Engineer: The target is UPF0250 protein COB30_24000, from an Ectothiorhodospiraceae bacterium.
Target sequence: MSTDDTDNNGKNNGINNGNNGDRATNRNHSDDLESVIKYPCEFPVKAMGKNDAQLEAAVLDIIHRHAPGLKEGAIKTRPSSNGKYLSITITITAQNRAQLDAIYQELTDCERVLMAL
Starting binder sequence: QINYYALNYDEVLAVLYAVRAELKARGPKAKFLLEKAENLIRLTEQPPELYKFMLDFVVELIKRVKASQ

In silico complex, binder last:
């Protein structure tokens, strides 16, 4: 009924594009930040989702492809109190706006990532 | 200087609602941060137990909102 389910992407109700801005919204991320960021800079990319090894692997793969050469201590994780969720913070040396846009686009597209900031 | 980690659930939501209102008032240039604020609100309202876990994201959102004025 109601055709939800194109795929169980956590469909909330008729708005299947909560991540609808895949093409346009991620463009705006850089607009919010560009006026104050001088590149290169240290930038903490944060993501969270359900706590399993596949979440961490997916986030690390995305970050490593766009920002290889992470410094020692760049990756920090913190589980929720009951262990069900994991927060991952990866501090990168961001080189330019396009790099950050690409990272956030892929994190937004990743089903395992419930929130990325 | 507010210690956001001392806030209770209702206070965290009140902060997020105020942040959302500010971002809406900034207009389209704040669309990315507004969408992040709305996602944080949905995740914080879902199970109340998560709000403490989400505080790191709330604090980071606030930092970025202040920096992007």
């Amino acid at each position: 009924m109601s055709t939800d389910d194109t795929d169980n992407n956590g469909k909330n109700n008729g708005i299947n594009n909560g991540n609808n801005g895949d093409r346009a919204t991620n463009r705006n991320h850089s607009d919010d930040l560009e006026s104050v960021i001088k590149y290169p800079c240290e930038f903490p990319v944060k993501a969270m989702g359900k706590n399993d090894a596949q979440l961490e692997a997916a986030v690390l793969d995305i970050i490593h492809r766009h920002a290889p050469g992470l410094k020692e201590g760049a990756i920090k994780t913190r589980p929720s109190s009951n262990g069900k969720y994991l927060s991952i913070t990866i501090t990168i040396t961001a080189q330019n706006r396009a790099q950050l846009d690409a990272i956030y686009q892929e994190l937004t597209d990743c089903e395992r990532v419930l929130m990325a900031l | 200087q507010i210690n956001y980690y001392a806030l209770n659930y209702d206070e965290v939501l009140a902060v997020l609602y105020a942040v959302r209102a500010e971002l809406k008032a900034r207009g389209p240039k704040a669309k990315f941060l507004l969408e992040k604020a709305e996602n944080l609100i949905r995740l914080t309202e879902q199970p109340p137990e998560l709000y403490k876990f989400m505080l790191d994201f709330v604090v980071e959102l606030i930092k970025r909102v202040k920096a992007s004025q």
No binder discussed here has been made or tested; the structures and the effects on binding are all computed.

Engineer: The first mutant carries Leu33→Asn/Glu49→Lys/Phe53→Tyr. In the parent sequence, Leu33 on helix 2 lies against target Asp32 and hydrogen-bonds to it through its own backbone. Glu49, in the loop before helix 3, only grazes target Asn82. Phe53, on helix 3, is buried among target Met48, Arg78, Pro79, Ser80, Tyr85, Leu86 and Ser87. Does this set undermine what the parent sequence already does well?

Analyst: Yes, by a wide margin, according to the predictions, so the parent sequence stays. The model gives no dependable placement for the mutant, so its new contacts can't be read. One plausible factor is the hydroxyl that Tyr adds to a closely packed ring, but the three edits are not separated.

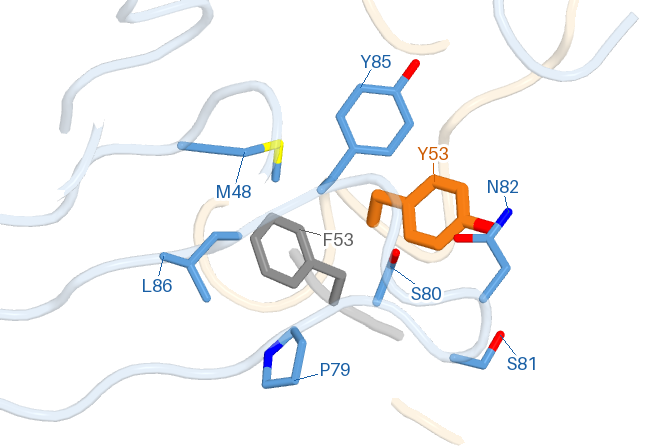
Close-up of Phe53→Tyr near target Met48, Pro79, Tyr85 and Leu86, with the old side chain gray, the new one orange and the target's residues blue. Throughout, dashed lines are the polar contacts of just the one model drawn; a bond that most other predictions lack is treated as absent in the text.

Engineer: Next is Phe32→Leu/Leu43→Ile/Arg64→Met. Phe32, on helix 2, packs against target Asn28, His29 and Tyr104. Leu43, further along that helix, rests on target Met115. Arg64, on helix 3, lies along target Phe43 and Leu117, and its side chain hydrogen-bonds to Tyr104 and to the backbone of Pro44 and Leu117. Is the mutant expected to keep, gain or lose binding?

Analyst: It is predicted to lose a great deal, and the parent sequence is kept. The modelled pose shifts. Leu32 still meets Asn28 and His29 but not Tyr104, Ile43 stays on Met115, and Met64 keeps only Leu117. The likely reason is lost chemistry: Leu has no aromatic ring, and Met cannot replace Arg's hydrogen bonds.

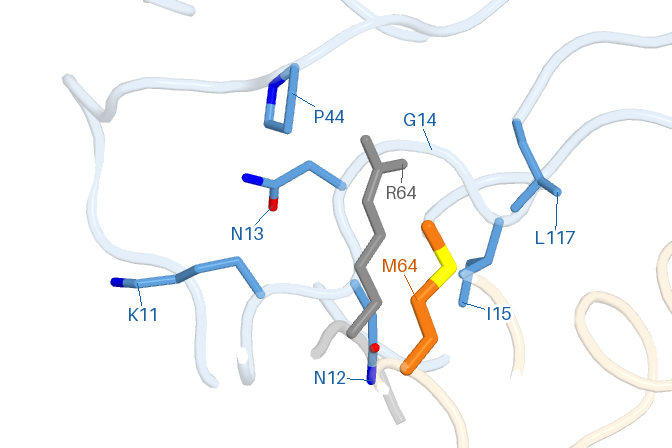
Close-up of Arg64→Met, with target Asn12, Ile15, Pro44 and Leu117 among the residues drawn.

Engineer: Should Phe32→Leu/Arg64→Trp go into the affinity-maturation round? It alters the same aromatic contact with target Tyr104 and the same Arg64 hydrogen bonds, this time placing a large ring at 64.

Analyst: No; it is predicted to undermine binding severely, and the parent sequence doesn't change. The mutant's position is too uncertain to say what either new side chain touches. Losing the ring at 32 may again matter, but this pair can't show how much each edit contributes.

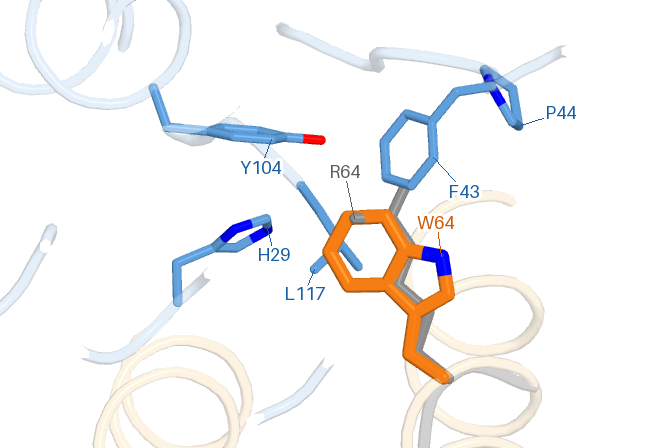
Close-up of Arg64→Trp near target Phe43, Pro44, Tyr104 and Leu117, with the variant laid onto the earlier design's pose.

Engineer: Now Pro47→Met/Leu50→Gln/Ser68→Ala. Pro47, in the loop between helices 2 and 3, has no steady target contact. Leu50, in the same loop, packs on target Tyr85. Ser68, near the end of helix 3, sits against target Asp32. Does this mutant undermine the parent sequence's strengths?

Analyst: No, it is predicted to build on them, with a plain improvement. All three edits are carried forward in a new parent sequence. Met47 now covers Tyr85, while Gln50 hydrogen-bonds to Ser81, including its backbone, and packs on Asn82. Ala68 makes only light contact with Asp32 and Leu33. A polar side chain plausibly suits the Ser81 and Asn82 stretch, though the gain belongs to the set.

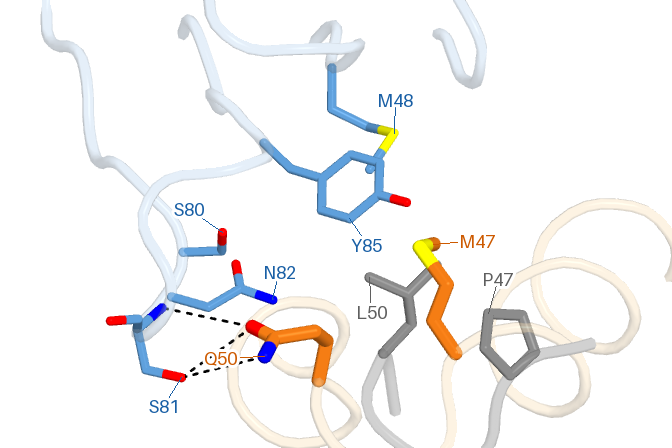
Close-up of Leu50→Gln and Pro47→Met, with target Met48, Ser80, Ser81, Asn82 and Tyr85.

Engineer: On that new parent, take Asn39→Leu/Leu40→His/Gln50→Ser. Asn39, on helix 2, packs on target Met115, and its side chain hydrogen-bonds to the backbone of Leu114. Leu40 also packs on Met115. Gln50 has the Ser81 and Asn82 contacts just described. Is binding likely to be kept, gained or lost?

Analyst: Lost, and heavily, by prediction; the parent sequence remains. Leu39 and His40 still touch Met115, but the hydrogen bond to Leu114 is gone. Ser50 trades its Ser81 bonds for packing on Tyr85. Leu cannot form Asn's side-chain hydrogen bond, which may explain part of the loss.

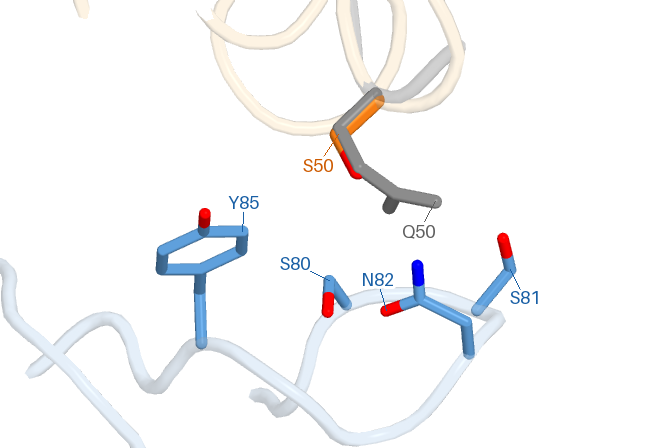
Close-up of Gln50→Ser, with target Ser80, Ser81, Asn82 and Tyr85.

Engineer: Should Arg64→Trp/Ala67→Val go into the affinity-maturation round? Arg64 still has its packing and hydrogen bonds around target Phe43, Pro44, Tyr104 and Leu117. Ala67, on the same helix, just brushes target Leu33.

Analyst: Optional; predicted binding is about the same, so the parent sequence is retained. The pose moves, placing Trp64 against target Asn12, Ile15 and Leu33, and Val67 against Val36. The large aromatic surface may make up for Arg's lost bonds by packing elsewhere. So Trp at 64 is not necessarily damaging.

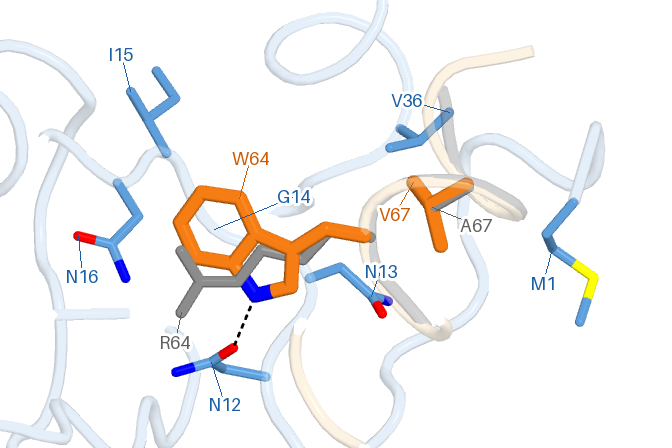
Close-up of Arg64→Trp and Ala67→Val, with target Met1, Asn12, Ile15 and Val36 among the residues drawn and the old binder laid onto the new pose.

Engineer: Consider Leu40→Phe/Arg42→Val/Met47→Val. Leu40 packs on target Met115, Arg42 on helix 2 has no steady target contact, and Met47 packs on Tyr85. Does the mutant weaken what already works?

Analyst: Yes, the predictions show a large setback, and the parent sequence stands. Yet Phe40 remains on Met115, Val47 remains on Tyr85, and Gln50 even adds a hydrogen bond to Ser80. The contacts don't account for the result. Phe's extra bulk at 40 is one possible cause.

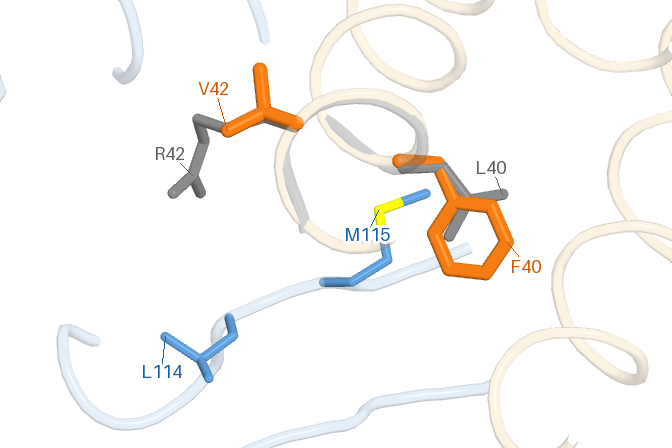
Close-up of Leu40→Phe and Arg42→Val, with target Leu114 and Met115.

Engineer: What of Met47→Ser/Glu60→Leu/Ala67→Arg? Met47 covers target Tyr85. Glu60, on helix 3, lies against target Lys46 and Leu117. Ala67 barely reaches Leu33. Should we expect binding to be kept, gained or lost?

Analyst: Kept, with no clear predicted change, so these edits are not adopted. Ser47 hydrogen-bonds to Lys84 and Tyr85 while still packing on Tyr85. Leu60 holds the same two neighbors as Glu60, and Arg67 forms a salt bridge with target Glu34. The opposite charges make that last contact sensible, but it brings no overall predicted gain here.

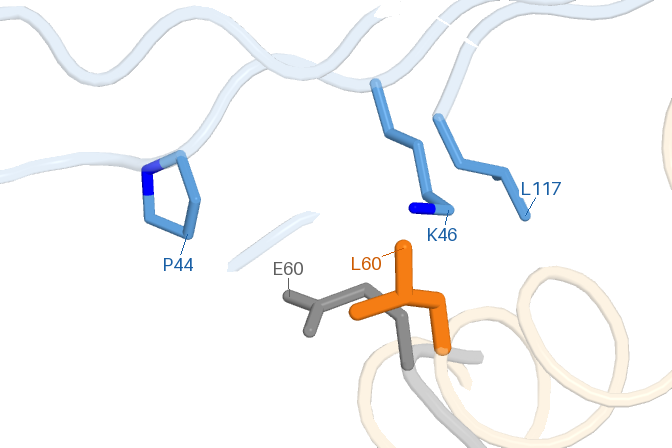
Close-up of Glu60→Leu, with target Pro44, Lys46 and Leu117.

Engineer: Should Leu40→Tyr/Phe53→His be included in the next round? Leu40 packs on target Met115. Phe53 is surrounded by target Met48, Pro79, Ser80, Tyr85, Leu86 and Ser87.

Analyst: No; a large loss of binding is predicted, and the parent sequence is unchanged. The mutant can't be placed reliably, so there are no new contacts to interpret. Both edits bring polarity to greasy positions, which probably suits them poorly.

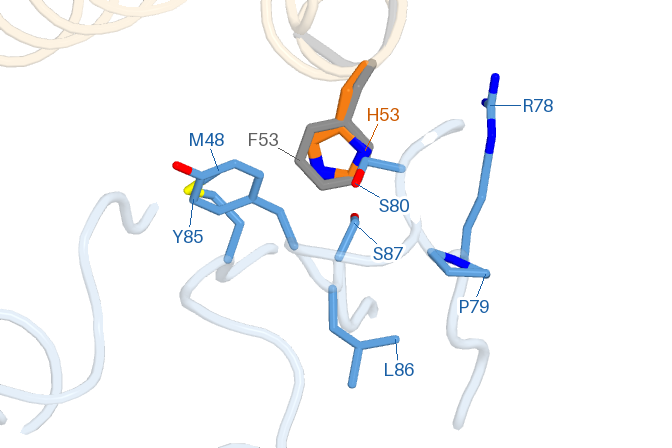
Close-up of Phe53→His near target Met48, Pro79, Tyr85 and Leu86, with the variant laid onto the earlier design's pose.

Engineer: The next mutant is Asp56→Asn/Phe57→Ser. Both residues are on helix 3. Asp56 forms a salt bridge with target Arg78, and Phe57 packs on target Lys46, Ala47, Met48 and Met115. Does this pair undercut the parent sequence?

Analyst: Yes, severely, by prediction, and neither edit is kept. No trustworthy arrangement emerges for the mutant. Asn lacks the negative charge that pairs with Arg78, and Ser is far smaller than Phe, so either change could plausibly contribute.

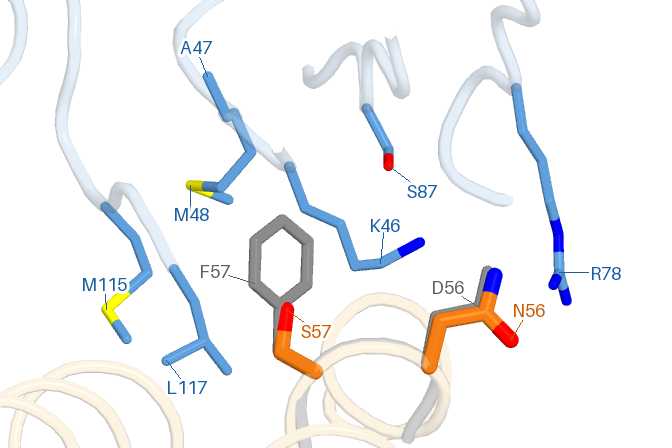
Close-up of Phe57→Ser and Asp56→Asn near target Lys46, Met48, Arg78 and Met115, with the variant laid onto the earlier design's pose.

Engineer: Is Lys29→Leu/Phe32→Tyr expected to keep, gain or lose binding? Lys29, in the loop before helix 2, packs on target Asp32. Phe32 currently packs on target Thr25, Asn28 and His29.

Analyst: It will likely keep it; the predicted difference is negligible, and the parent sequence stays. The pose shifts, with Leu29 only skimming Arg27 and Asp32, and Tyr32 still on Asn28 and His29. Tyr preserves an aromatic ring at 32, which may be why this mutant holds level.

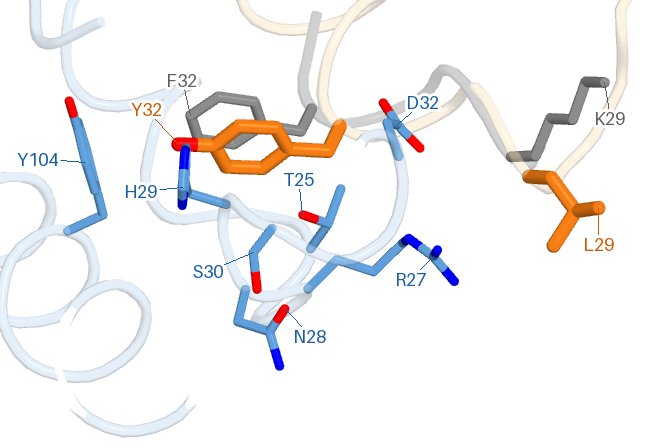
Close-up of Phe32→Tyr and Lys29→Leu, with target Arg27, Asn28, His29, Asp32 and Tyr104 among the residues drawn.

Engineer: Should Arg42→Asp/Phe53→Tyr/Phe57→Tyr go forward? Arg42 has no steady target contact. Phe53 and Phe57 fill neighboring sites, the first around target Pro79, Tyr85 and Leu86, the second around Lys46, Ala47 and Met115, with Met48 shared.

Analyst: No; the predicted loss is large, and the parent sequence remains. On paper the contacts look rich. Tyr53 hydrogen-bonds to the backbone of Arg78 and Ser87, and Tyr57 to Ser87 and the backbone of Ala47 and Met48. But the pose shifts, and Tyr53 loses its Leu86 packing. Added hydroxyls may disturb a site that favors plain rings, although Arg42→Asp also changes charge.

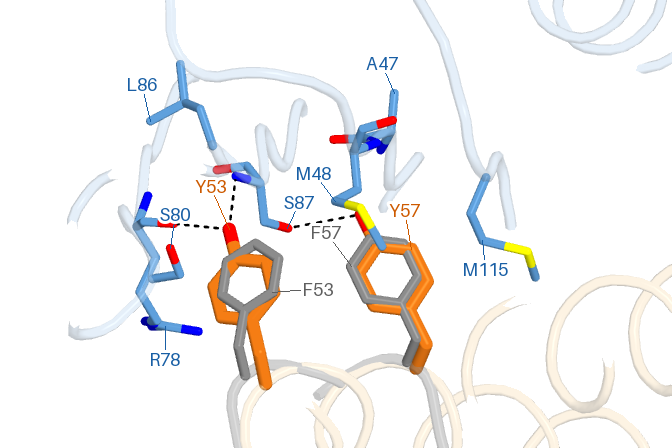
Close-up of Phe53→Tyr and Phe57→Tyr, with target Ala47, Met48, Arg78, Ser87 and Met115 among the residues drawn.

Engineer: Thr44→Ile/Leu55→Met changes one residue on helix 2 and one on helix 3. Neither has a steady target contact. Does the mutant undermine the parent sequence?

Analyst: No, it is predicted to improve on it plainly, and both edits pass into a new parent sequence. Ile44 and Met55 still don't touch the target. Elsewhere, Gln50 gains packing on Tyr85 but gives up a hydrogen bond to Ser81, and Phe57 gains Leu117. These modest changes don't clearly explain the improvement.

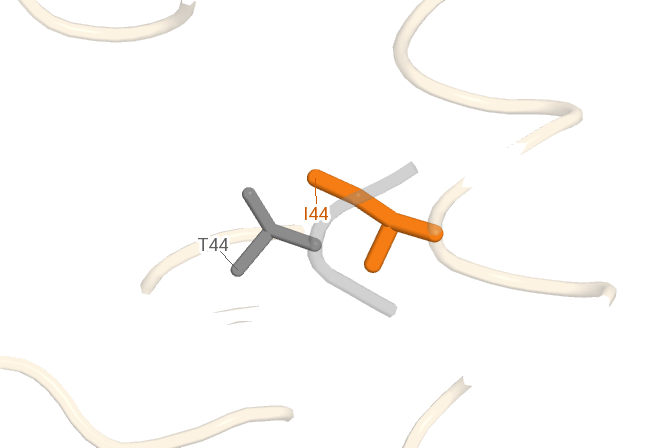
Close-up of Thr44→Ile, with no target residue close enough to be drawn.

Engineer: With those edits in place, consider Leu33→Ile/Leu40→Glu/Gln69→Ala. Leu33 now has no steady target contact, nor does Gln69 at the chain's end. Leu40 still packs on target Met115. Will binding be kept, gained or lost?

Analyst: Probably lost, with a large predicted drop, so the parent sequence holds. The pose shifts: Ile33 reaches Asp32 and Glu40 stays near Met115, but Phe32 leaves Tyr104 and Lys36 loses its packing on Ala116. A negative charge beside greasy Met115 is a likely problem.

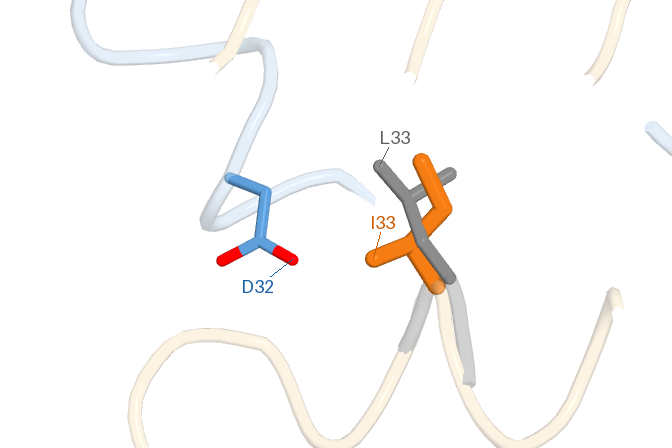
Close-up of Leu33→Ile near target Asp32, with the old binder laid onto the new pose.

Engineer: Should Lys36→Arg/Leu43→Phe/Phe53→Met enter the affinity-maturation round? Lys36, on helix 2, packs on target Met115, Ala116 and Leu117, and its side chain hydrogen-bonds to the backbone of Ala116. Leu43 sits on Met115, and Phe53 fills its usual site from Met48 to Ser87.

Analyst: No; binding is predicted to suffer badly, and the parent sequence is kept. Arg36 retains the hydrogen bond but packs only on Leu117. Phe43 turns to Met48 and Leu114, while Met53 keeps just Ser80 and Tyr85. The pose shifts, and Asn39 and Arg64 each lose a hydrogen bond. Met lacks Phe's flat ring, a likely contributor.

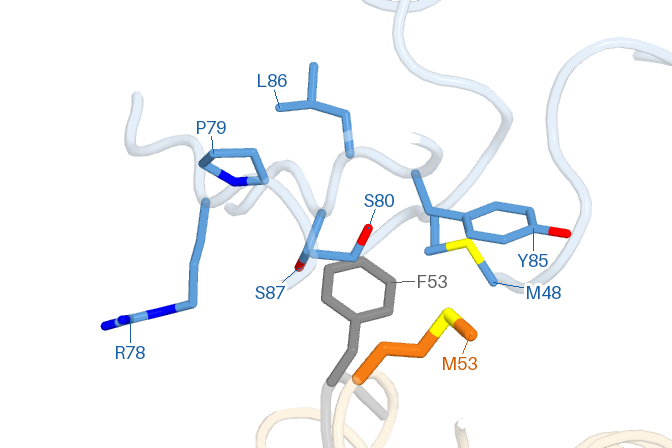
Close-up of Phe53→Met, with target Met48, Arg78, Pro79, Tyr85 and Leu86 among the residues drawn.

Engineer: Then Leu40→Asp/Leu43→Ile. Both old residues pack on target Met115 from helix 2. Does this mutant undermine what the parent sequence does well?

Analyst: Yes, the predictions put it plainly behind, and the parent sequence is unchanged. Asp40 and Ile43 still touch Met115, and Ile43 adds Leu114. However, the pose shifts, and Lys36 and Asn39 lose their packing on Met115. Asp's charge fits poorly beside a greasy residue, which may be part of the cause.

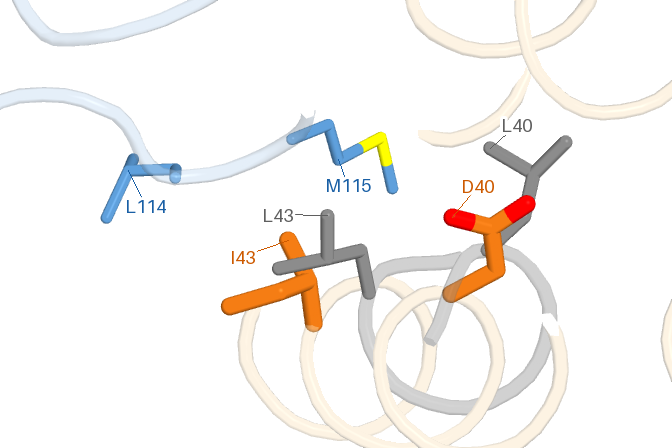
Close-up of Leu43→Ile and Leu40→Asp, with target Leu114 and Met115.

Engineer: Which sequence stands as the overall best?

Analyst: The parent sequence carrying Thr44→Ile, Pro47→Met, Leu50→Gln, Leu55→Met and Ser68→Ala. It is predicted to be far better than the start.
Best binder sequence: QINYYALNYDEVLAVLYAVRAELKARGPKAKFLLEKAENLIRLIEQMPEQYKFMMDFVVELIKRVKAAQ

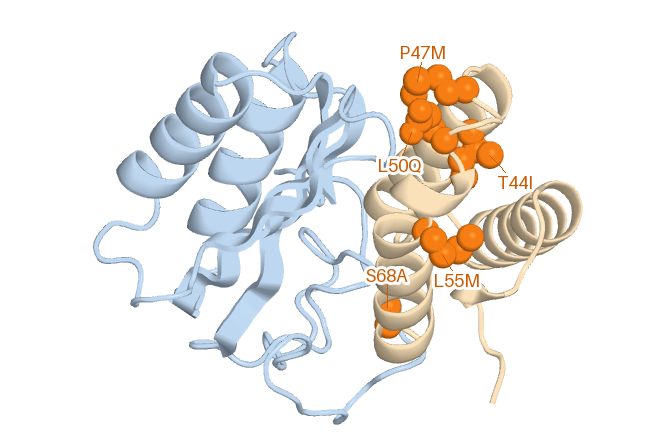
The whole final complex, with the target pale blue, the binder pale orange and the side chains that differ from the start shown as orange spheres.

Engineer: What does this target want from a binder?

Analyst: The predictions favor a greasy center on helix 3, with Phe53 and Phe57 packed around target Met48, Tyr85 and Met115. Every replacement tried at either position came in a losing set, including Tyr with its extra hydrogen bonds. Beside them, Asp56 offers a negative charge to target Arg78.

On helix 2, the predictions favor Leu at 40 and 43 against Met115. Polar, charged or bulkier replacements at 40 all came in losing sets, as did Ile and Phe at 43. Lys36 and Asn39 add hydrogen bonds to the target's backbone and are best left alone. An aromatic residue suits 32: Tyr held level, while both sets with Leu fell far behind.

Some positions look more forgiving. Arg64 makes many contacts, yet Trp held level in one set. Positions 60 and 67 also accepted changes without a clear predicted effect. In the loop, Met47 and Gln50 belong to an improved set, and Ser at 47 was tolerated.

What to avoid, then, is polarity or charge against Met115, and loss of the rings at 53 and 57. Most edits came in groups, so these are leanings rather than isolated effects. The gain with Ile44 and Met55 is also a reminder that residues away from the target can matter in ways the contacts don't explain.